# Mutations at the interface of a nanobody with a Streptomyces DUF1330 protein

The target was a DUF1330 domain-containing protein from Streptomyces sp. GMY02, possibly a single domain of it. The modelled site spanned a helix, the neighbouring strands and their connecting loops.

Target sequence: MNAYVIAESRILDSESGALARYVEIALPSISRYDGRVIASGGSPEVAEGHWEPDVTFAVVEFPAMDRAREWYHSGEYAGALEIARTEMNRCLVFSEGYPANI

Starting nanobody: QVQLQESGGGLVEAGGSLRLSCLGSGLTLSNYLVGWFRQAPGKEREFVASIRPYTGKTNYADSVKGRFTISRDNAKNTVYLQMSSLKPEDTAVYYCAGFLSVLSLVWGQGTQVTVSS

A model of the two together, with the target as the first chain:
């Protein structure tokens, strides 16, 4: 069963150079754990309700929940995680996939 | 296709001024965090300045505060870096970057700035 990492992030008022370093660490770490970025939007189109203008989101697919957890706690992601803790106000969750045959 | 294209680089004497431009194609730059970075020969790429989406709030590296100004012209879909009081240590390739999301960073090709004494 595929697993999904879903995150919404507000980038804090800090040096954007740290955010470039975040991406440079995070993307290879995702690939190392067989993850795939399936959605990553800066300004989603709001069809209904309210979305804060400077909140972004990402959806990353992993082949299993345990693999997603291994990635999140990995040495390969650790530098990016530290940047996220200082440069973002983020909610990041793991969710099981919806079975394709339902 | 999303692209960023820098222009305005060149050779300038110390103390001079230069304005760099970052033109966006396939995206509305005012919706994204946009930054300028630079890389001198043999050095790591470093942050120079940024402008936040919507509010236009700016941030600067200490080494350029008071000398460089980042701004945005939404009608032209362009972000600028006005550089003044240029020093030889400002010599670098300058890159524009768009932070499309926390996992998506688009770079321009870069424009060379050379400051002679």
């Amino acid at each position: 069963m595929n697993a999904y990492v879903i995150a919404e992030s507000r980038i804090l008022d800090s040096e954007s150079g740290a955010l470039a370093r975040y991406v440079e660490i995070a993307l290879p770490s995702i690939s190392r754990y067989d993850g795939r970025v399936i959605a990553s939007g800066g300004s989603p189109e709001v069809a209904e309700g309210h979305w804060e203008p400077d909140v972004t989101f990402a959806v990353v697919e992993f082949p299993a929940m345990d693999r997603a957890r291994e990635w999140y706690h990995s040495g390969e992601y650790a530098g990016a995680l530290e940047i996220a803790r200082t440069e973002m106000n983020r909610c990041l969750v793991f969710s099981e996939g919806y079975p394709a045959n339902i | 296709q999303v692209q960023l294209q820098e222009s305005g680089g060149g050779l300038v004497e110390a103390g001079g001024s230069l304005r760099l431009s970052c033109l966006g194609s396939g995206l509305t730059l005012s919706n994204y965090l946009v930054g300028w970075f630079r890389q001198a020969p043999g050095k790591e790429r470093e942050f120079v300045a940024s402008i936040r989406p919507y509010t236009g709030k700016t941030n600067y590296a200490d080494s350029v505060k008071g000398r460089f100004t980042i701004s945005r012209d939404n009608a032209k879909n362009t972000v600028y870096l006005q550089m003044s009081s240029l020093k030889p240590e400002d010599t670098a390739v300058y890159y524009c970057a768009g932070f499309l999301s926390v996992l998506s960073l688009v770079w321009g090709q870069g424009t060379q700035v050379t400051v002679s004494s």

All structures and effects on binding were computed, and none was measured. Residues were numbered sequentially along each chain, without an antibody numbering scheme. Each mutant was made from and compared with the parent sequence, meaning the best nanobody up to that point, and a mutation was carried forward only where stated.

## CDR3 against the helix and strands

Serine in place of Leu103 probably impaired binding. The leucine had packed against the target's Leu27, Ile30 and Ala58, and the mutant could not be placed reliably. A small polar side chain presumably left this hydrophobic patch uncovered.

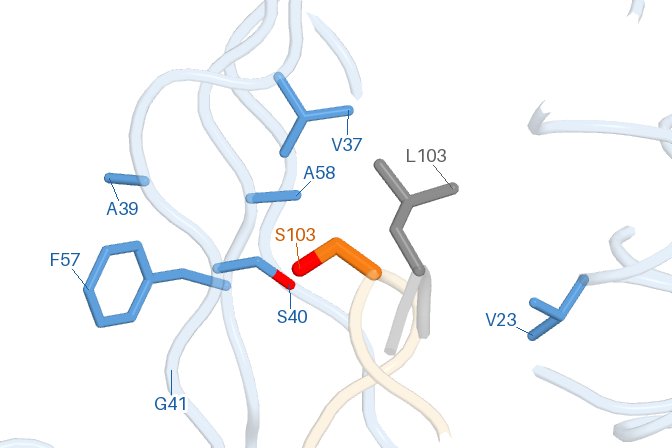
Serine in place of Leu103, overlaid on the parent's pose near target Val23, Val37 and Ala58, with the old side chain gray, the new one orange and target residues blue. The close-ups each come from a single predicted structure, whose polar contacts are dashed; the text counts only contacts that most of the models share.

Valine in place of Leu105 was predicted to loosen the nanobody's hold. Leucine had rested on Ala20 and Val23 of the target helix, whereas the mutant's pose was uncertain. Valine, though also hydrophobic, may have been too short to reach.

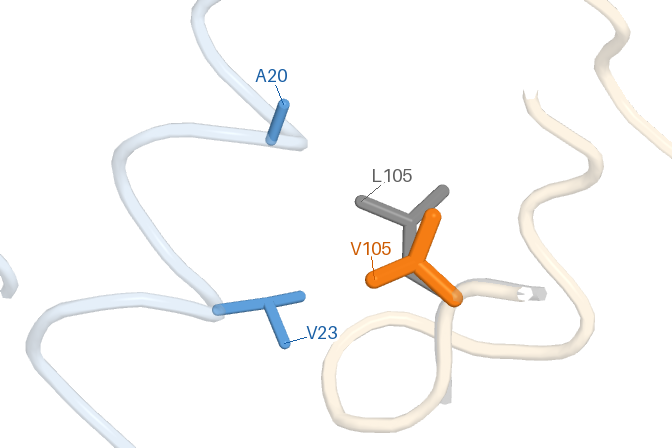
Valine in place of Leu105, beside target Ala20 and Val23.

With arginine in place of Ser104, affinity probably rose above the parent's, and the mutation was retained. Serine had only grazed the target's Val23 and Ser40, and arginine found no lasting partner. An unfavourable approach between the nanobody's Arg52 and the target's Arg10 disappeared, so the benefit may have been indirect.

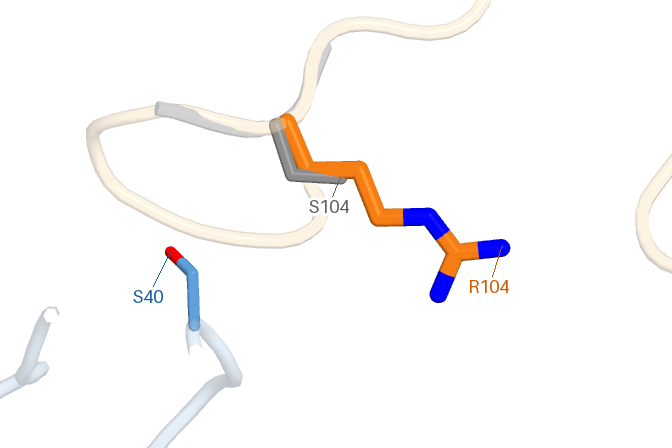
Arginine in place of Ser104, near target Ser40.

Proline in place of Val102 probably impaired binding severely. Valine had packed on the target's Met88, and no dependable pose emerged for the mutant. Proline restricts the backbone and lacks an amide hydrogen, either of which could have disturbed the loop.

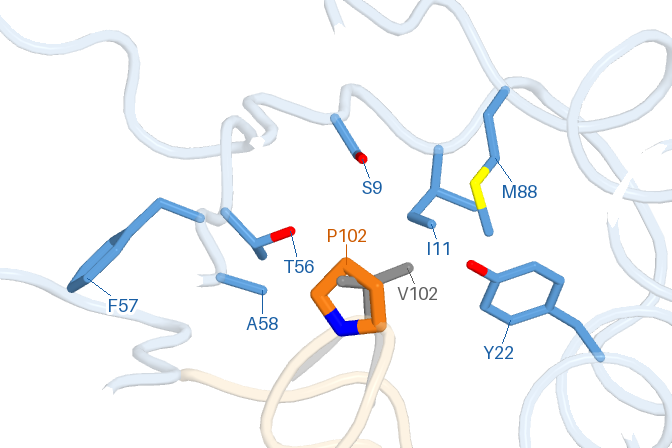
Proline in place of Val102, among target residues including Ile11, Thr56 and Met88.

## CDR2 and CDR3 beside the target's loops

Arginine in place of Tyr54, in CDR2, was predicted to tighten the hold and joined the parent sequence. Tyrosine had by then only brushed the target's Asp54, and arginine lay just as lightly against Pro53 and Asp54. A positive charge plausibly suited this acidic neighbour. The nanobody's Val102 also gained packing and a backbone hydrogen bond with target Thr56.

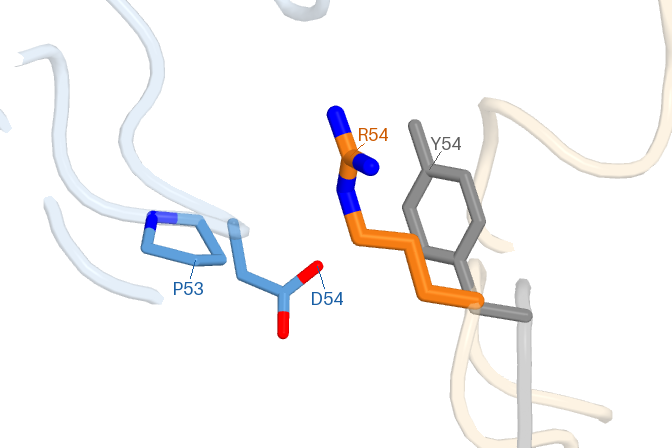
Arginine in place of Tyr54, near target Pro53 and Asp54.

With histidine in place of Phe99, in CDR3, affinity probably surpassed the parent's, and the mutation was kept. Phenylalanine had packed on the target's Ser16, Leu19 and Ala20. Histidine still packed on Ser16 and Leu19 and added a hydrogen bond to Ser16, although the nanobody's Leu105 lost touch with target Val23. A smaller, polar ring may have suited this junction of loop and helix.

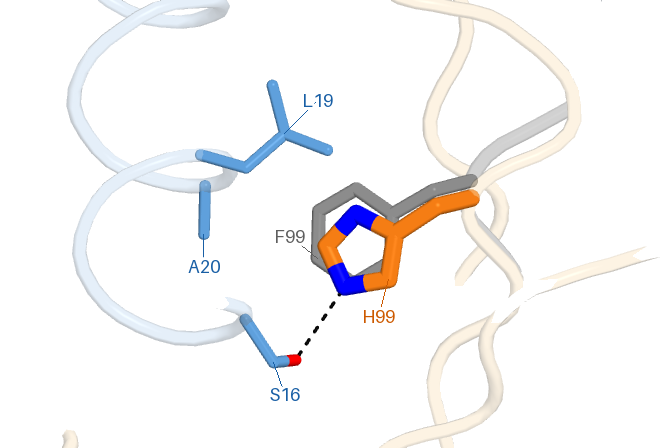
Histidine in place of Phe99, beside target Ser16, Leu19 and Ala20.

## The CDR3 backbone and its flanks

Serine in place of Arg104, a reversion, probably impaired binding. Arginine had lacked a stable contact, and serine merely skimmed the target's Ser40. The nanobody's Leu103 gained packing on target Tyr22, but Val102 lost its contacts with target Thr56, again suggesting that position 104 acted through other residues.

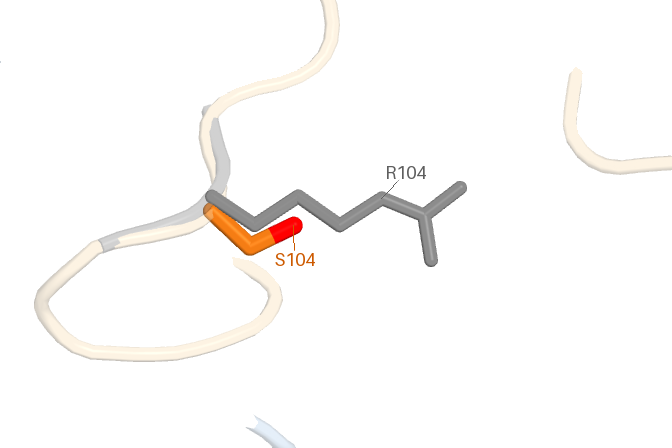
Serine in place of Arg104, with no target residue close enough to be drawn.

Histidine in place of Leu100 was predicted to leave the hold much looser. Leu100 had formed a backbone-to-backbone hydrogen bond with the target's Gly42, and the mutant could not be positioned with confidence.

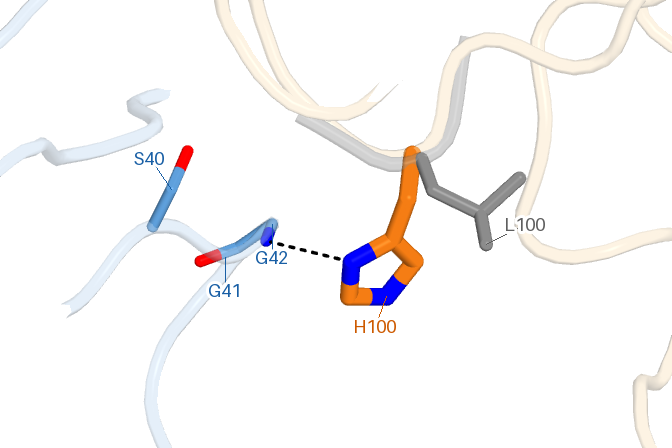
Histidine in place of Leu100, near target Ser40, Gly41 and Gly42.

With phenylalanine in place of Leu100, affinity probably sank far below the parent's. The bond to target Gly42 gave way to glancing contact with Ser40, Gly41 and Gly42, and the nanobody's Val102 lost its backbone bond to target Thr56. Since both a polar and a nonpolar ring fared poorly, leucine's shape may have been what allowed the backbones to pair.

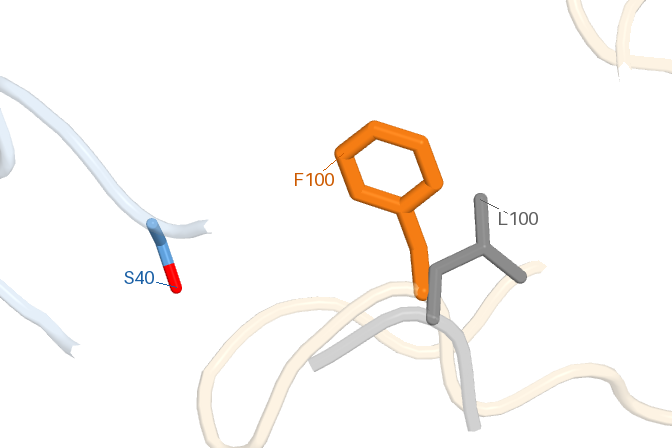
Phenylalanine in place of Leu100, near target Ser40.

Serine in place of Leu105 probably impaired binding greatly. Leucine had packed on the target's Ala20, and the mutant had no well-defined pose. Together with the valine result, this suggested that the helix called for nonpolar bulk with sufficient reach.

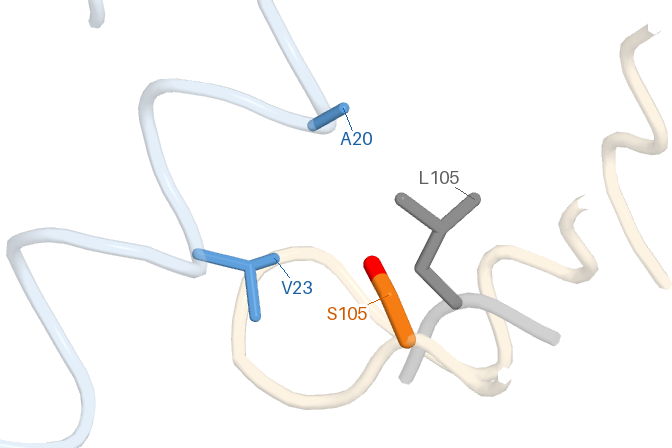
Serine in place of Leu105, beside target Ala20 and Val23.

## CDR1 and CDR3 around the helix

Asparagine in place of Gly35, in CDR1, was predicted to strengthen the hold and was carried forward. Glycine had lain marginally against the target's Ser16, and asparagine did so against Gly17. Target Ser16 lost its packing with the nanobody's Leu33 and Phe37 and its hydrogen bond with His99, while Asn59 gained a bond to the backbone of target Glu15. The added side chain may have reseated this target loop, though the contacts alone did not explain the gain.

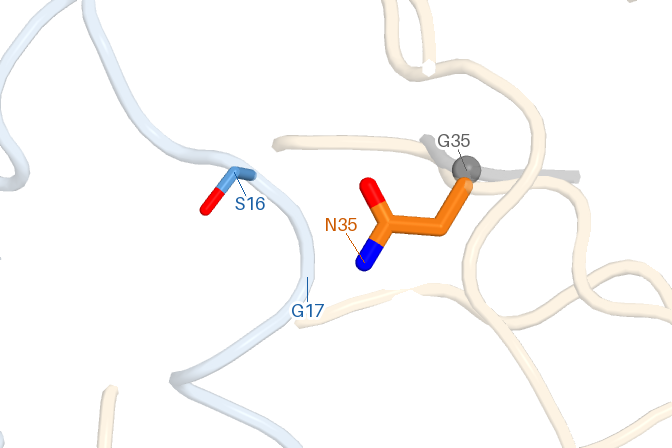
Asparagine in place of Gly35, near target Ser16 and Gly17.

With arginine in place of Leu103, affinity probably fell far below the parent's. Leucine had packed on the target's Leu27 and Val37, and the mutant's placement was unreliable. Like serine, the charged side chain seemed ill matched to this nonpolar surface.

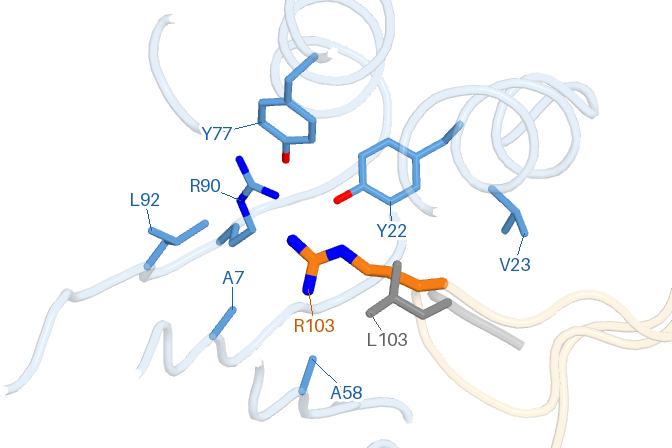
Arginine in place of Leu103, overlaid on the parent's pose near target residues including Tyr22, Val23 and Ala58.

Proline in place of Val102, tried on the newer parent, probably impaired binding. Valine's packing on the target's Ile11 and Met88 gave way to faint contacts with Ser9, Tyr22, Val23 and Thr56. The nanobody's Asn59 also lost its bond to the backbone of target Asp13. Proline apparently could not fill the site as valine had.

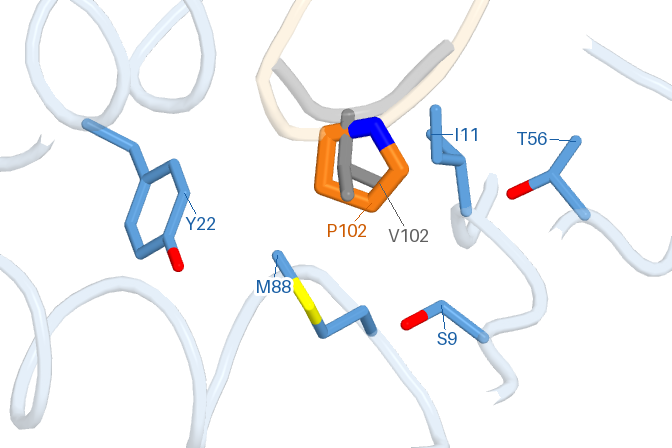
Proline in place of Val102, near target Ser9, Ile11, Tyr22, Thr56 and Met88.

Serine in place of Arg104 was predicted to loosen this parent's hold greatly. Arginine still had no steady partner, and serine scarcely reached the target's Val23. The nanobody's Leu103 gained packing on target Ile30, but Arg54 lost target Pro53, and Asn59 lost its bond to target Glu15. Why arginine mattered so much remained unclear.

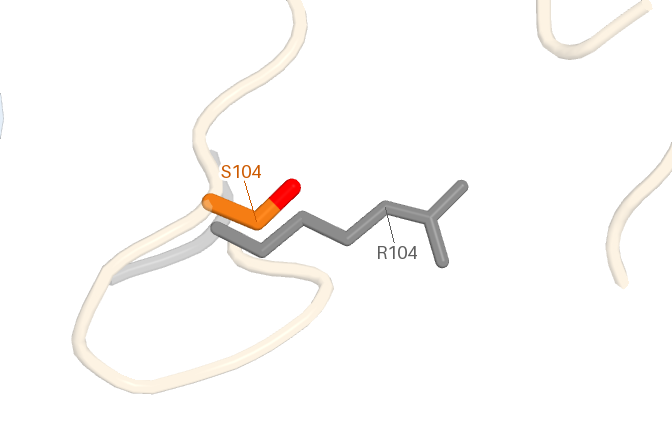
Serine in place of Arg104, with no target residue near enough to be shown.

## CDR2 and CDR3 along the polar margins

With leucine in place of Asn59, in CDR2, affinity probably stayed level with the parent's, and the mutation was not adopted. Hydrogen bonds to the backbone of the target's Asp13 and Glu15 were exchanged for packing on Ser16, and the nanobody's Arg52 gained packing on target Ile11. The new packing may have offset the lost bonds.

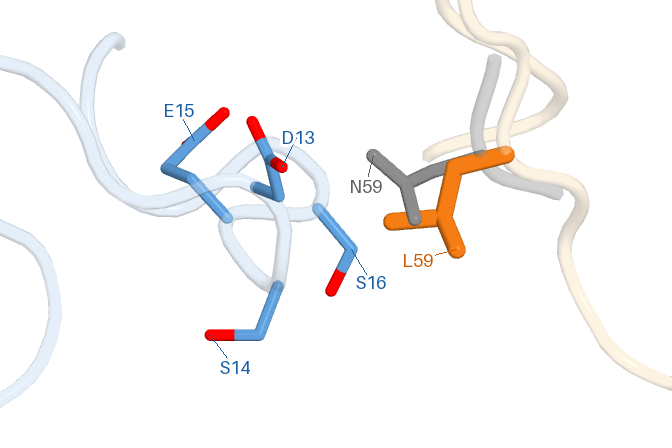
Leucine in place of Asn59, beside the target loop from Asp13 to Ser16.

Glutamate in place of Asn59 probably impaired binding. The bonds to target Asp13 and Glu15 were replaced by hydrogen bonds to Ser16, including its backbone, and the nanobody's Ser50 also bonded to that serine. A negative charge beside an acidic loop may have outweighed these additions.

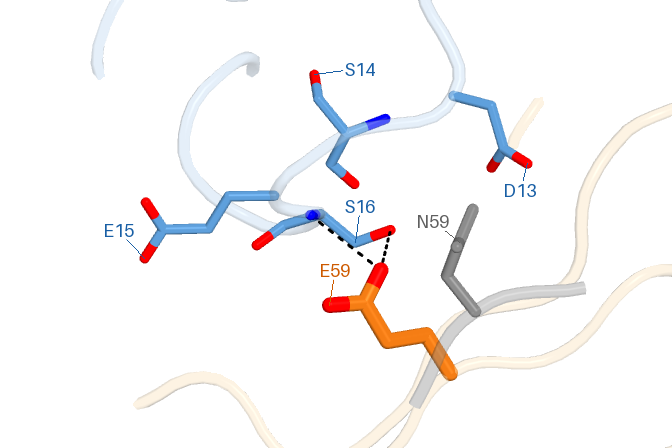
Glutamate in place of Asn59, beside target Asp13, Ser14, Glu15 and Ser16.

Glutamine in place of Ser101, in CDR3, was predicted to leave the hold far weaker. Serine had hydrogen-bonded to the target's Ser40 and packed on Ser40 and Gly41. Glutamine bonded to the Ser40 backbone and packed on that residue alone. The nanobody's Leu100, Val102 and Arg54 lost their contacts with target Gly42, Met88 and Pro53, respectively, suggesting that the longer side chain pushed the surfaces apart.

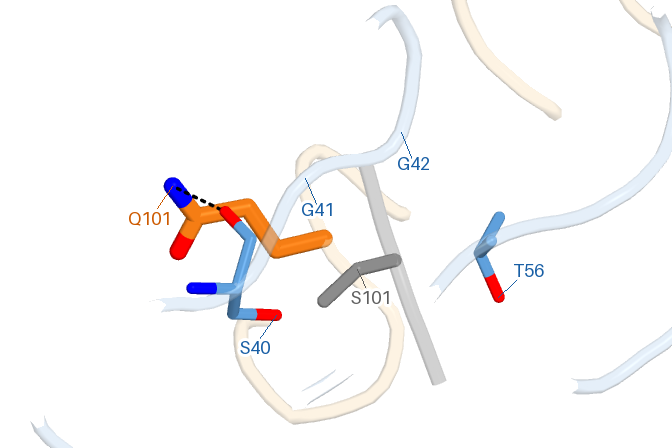
Glutamine in place of Ser101, near target Ser40, Gly41, Gly42 and Thr56.

With phenylalanine in place of His99, affinity probably dropped below the parent's. Histidine had packed on the target's Leu19, and phenylalanine covered Ala20 as well, but the nanobody's Arg54 lost target Pro53 and Asn59 lost its bond to target Asp13. Histidine was thus preferred even without its earlier hydrogen bond, perhaps for its smaller size.

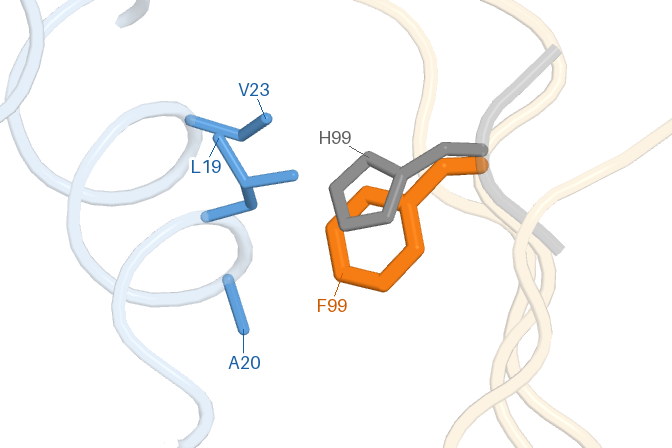
Phenylalanine in place of His99, beside target Leu19, Ala20 and Val23.

Arginine in place of Asn59 probably impaired binding. It kept a hydrogen bond to the target's Asp13 backbone and packed on Ser14, but lost the bond to Glu15. Because either charge was disfavoured while leucine was tolerated, this position seemed to prefer a compact, neutral residue.

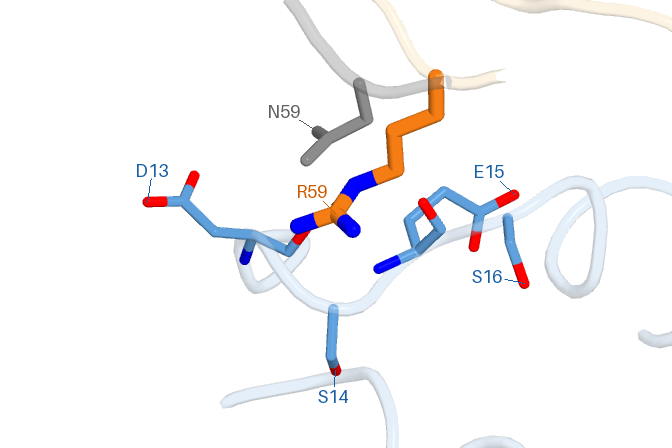
Arginine in place of Asn59, beside the target loop from Asp13 to Ser16.

## The complete interface

The best design carried Asn35, Arg54, His99 and Arg104. It was predicted to bind far better than the starting nanobody, with moderate confidence in the modelled interface.

Final nanobody: QVQLQESGGGLVEAGGSLRLSCLGSGLTLSNYLVNWFRQAPGKEREFVASIRPRTGKTNYADSVKGRFTISRDNAKNTVYLQMSSLKPEDTAVYYCAGHLSVLRLVWGQGTQVTVSS

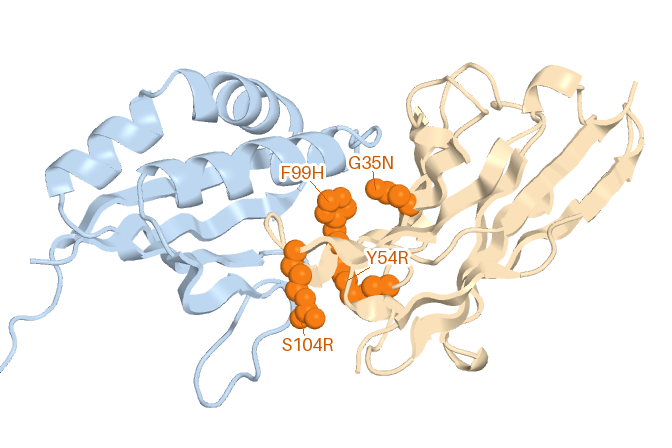
The final complex, with the target pale blue, the nanobody pale orange and the side chains that differ from the start shown as orange spheres.

The predictions favoured a CDR3 with a hydrophobic core: Val102 on the target's Ile11 and Met88, Leu103 on its Leu27 and Val37, and Leu105 on its Ala20 and Val23. Alongside, the nanobody's Leu100 and small Ser101 fitted closely against target Ser40 to Gly42. Histidine was preferred at nanobody position 99, and Asn35 and Arg104 were favoured despite making little direct contact.

Around this core, positive side chains complemented the target's acids. The nanobody's Arg54 formed a salt bridge with target Asp54, and the untested Arg52 and framework Arg45 did so with target Asp13 and Glu24. Nanobody position 59 accepted neutral asparagine or leucine.

In the nanobody, the predictions argued against charge at 59, aromatic rings at 100, a long side chain at 101, proline at 102, polar or charged residues at 103, serine at 104 and shorter side chains at 105.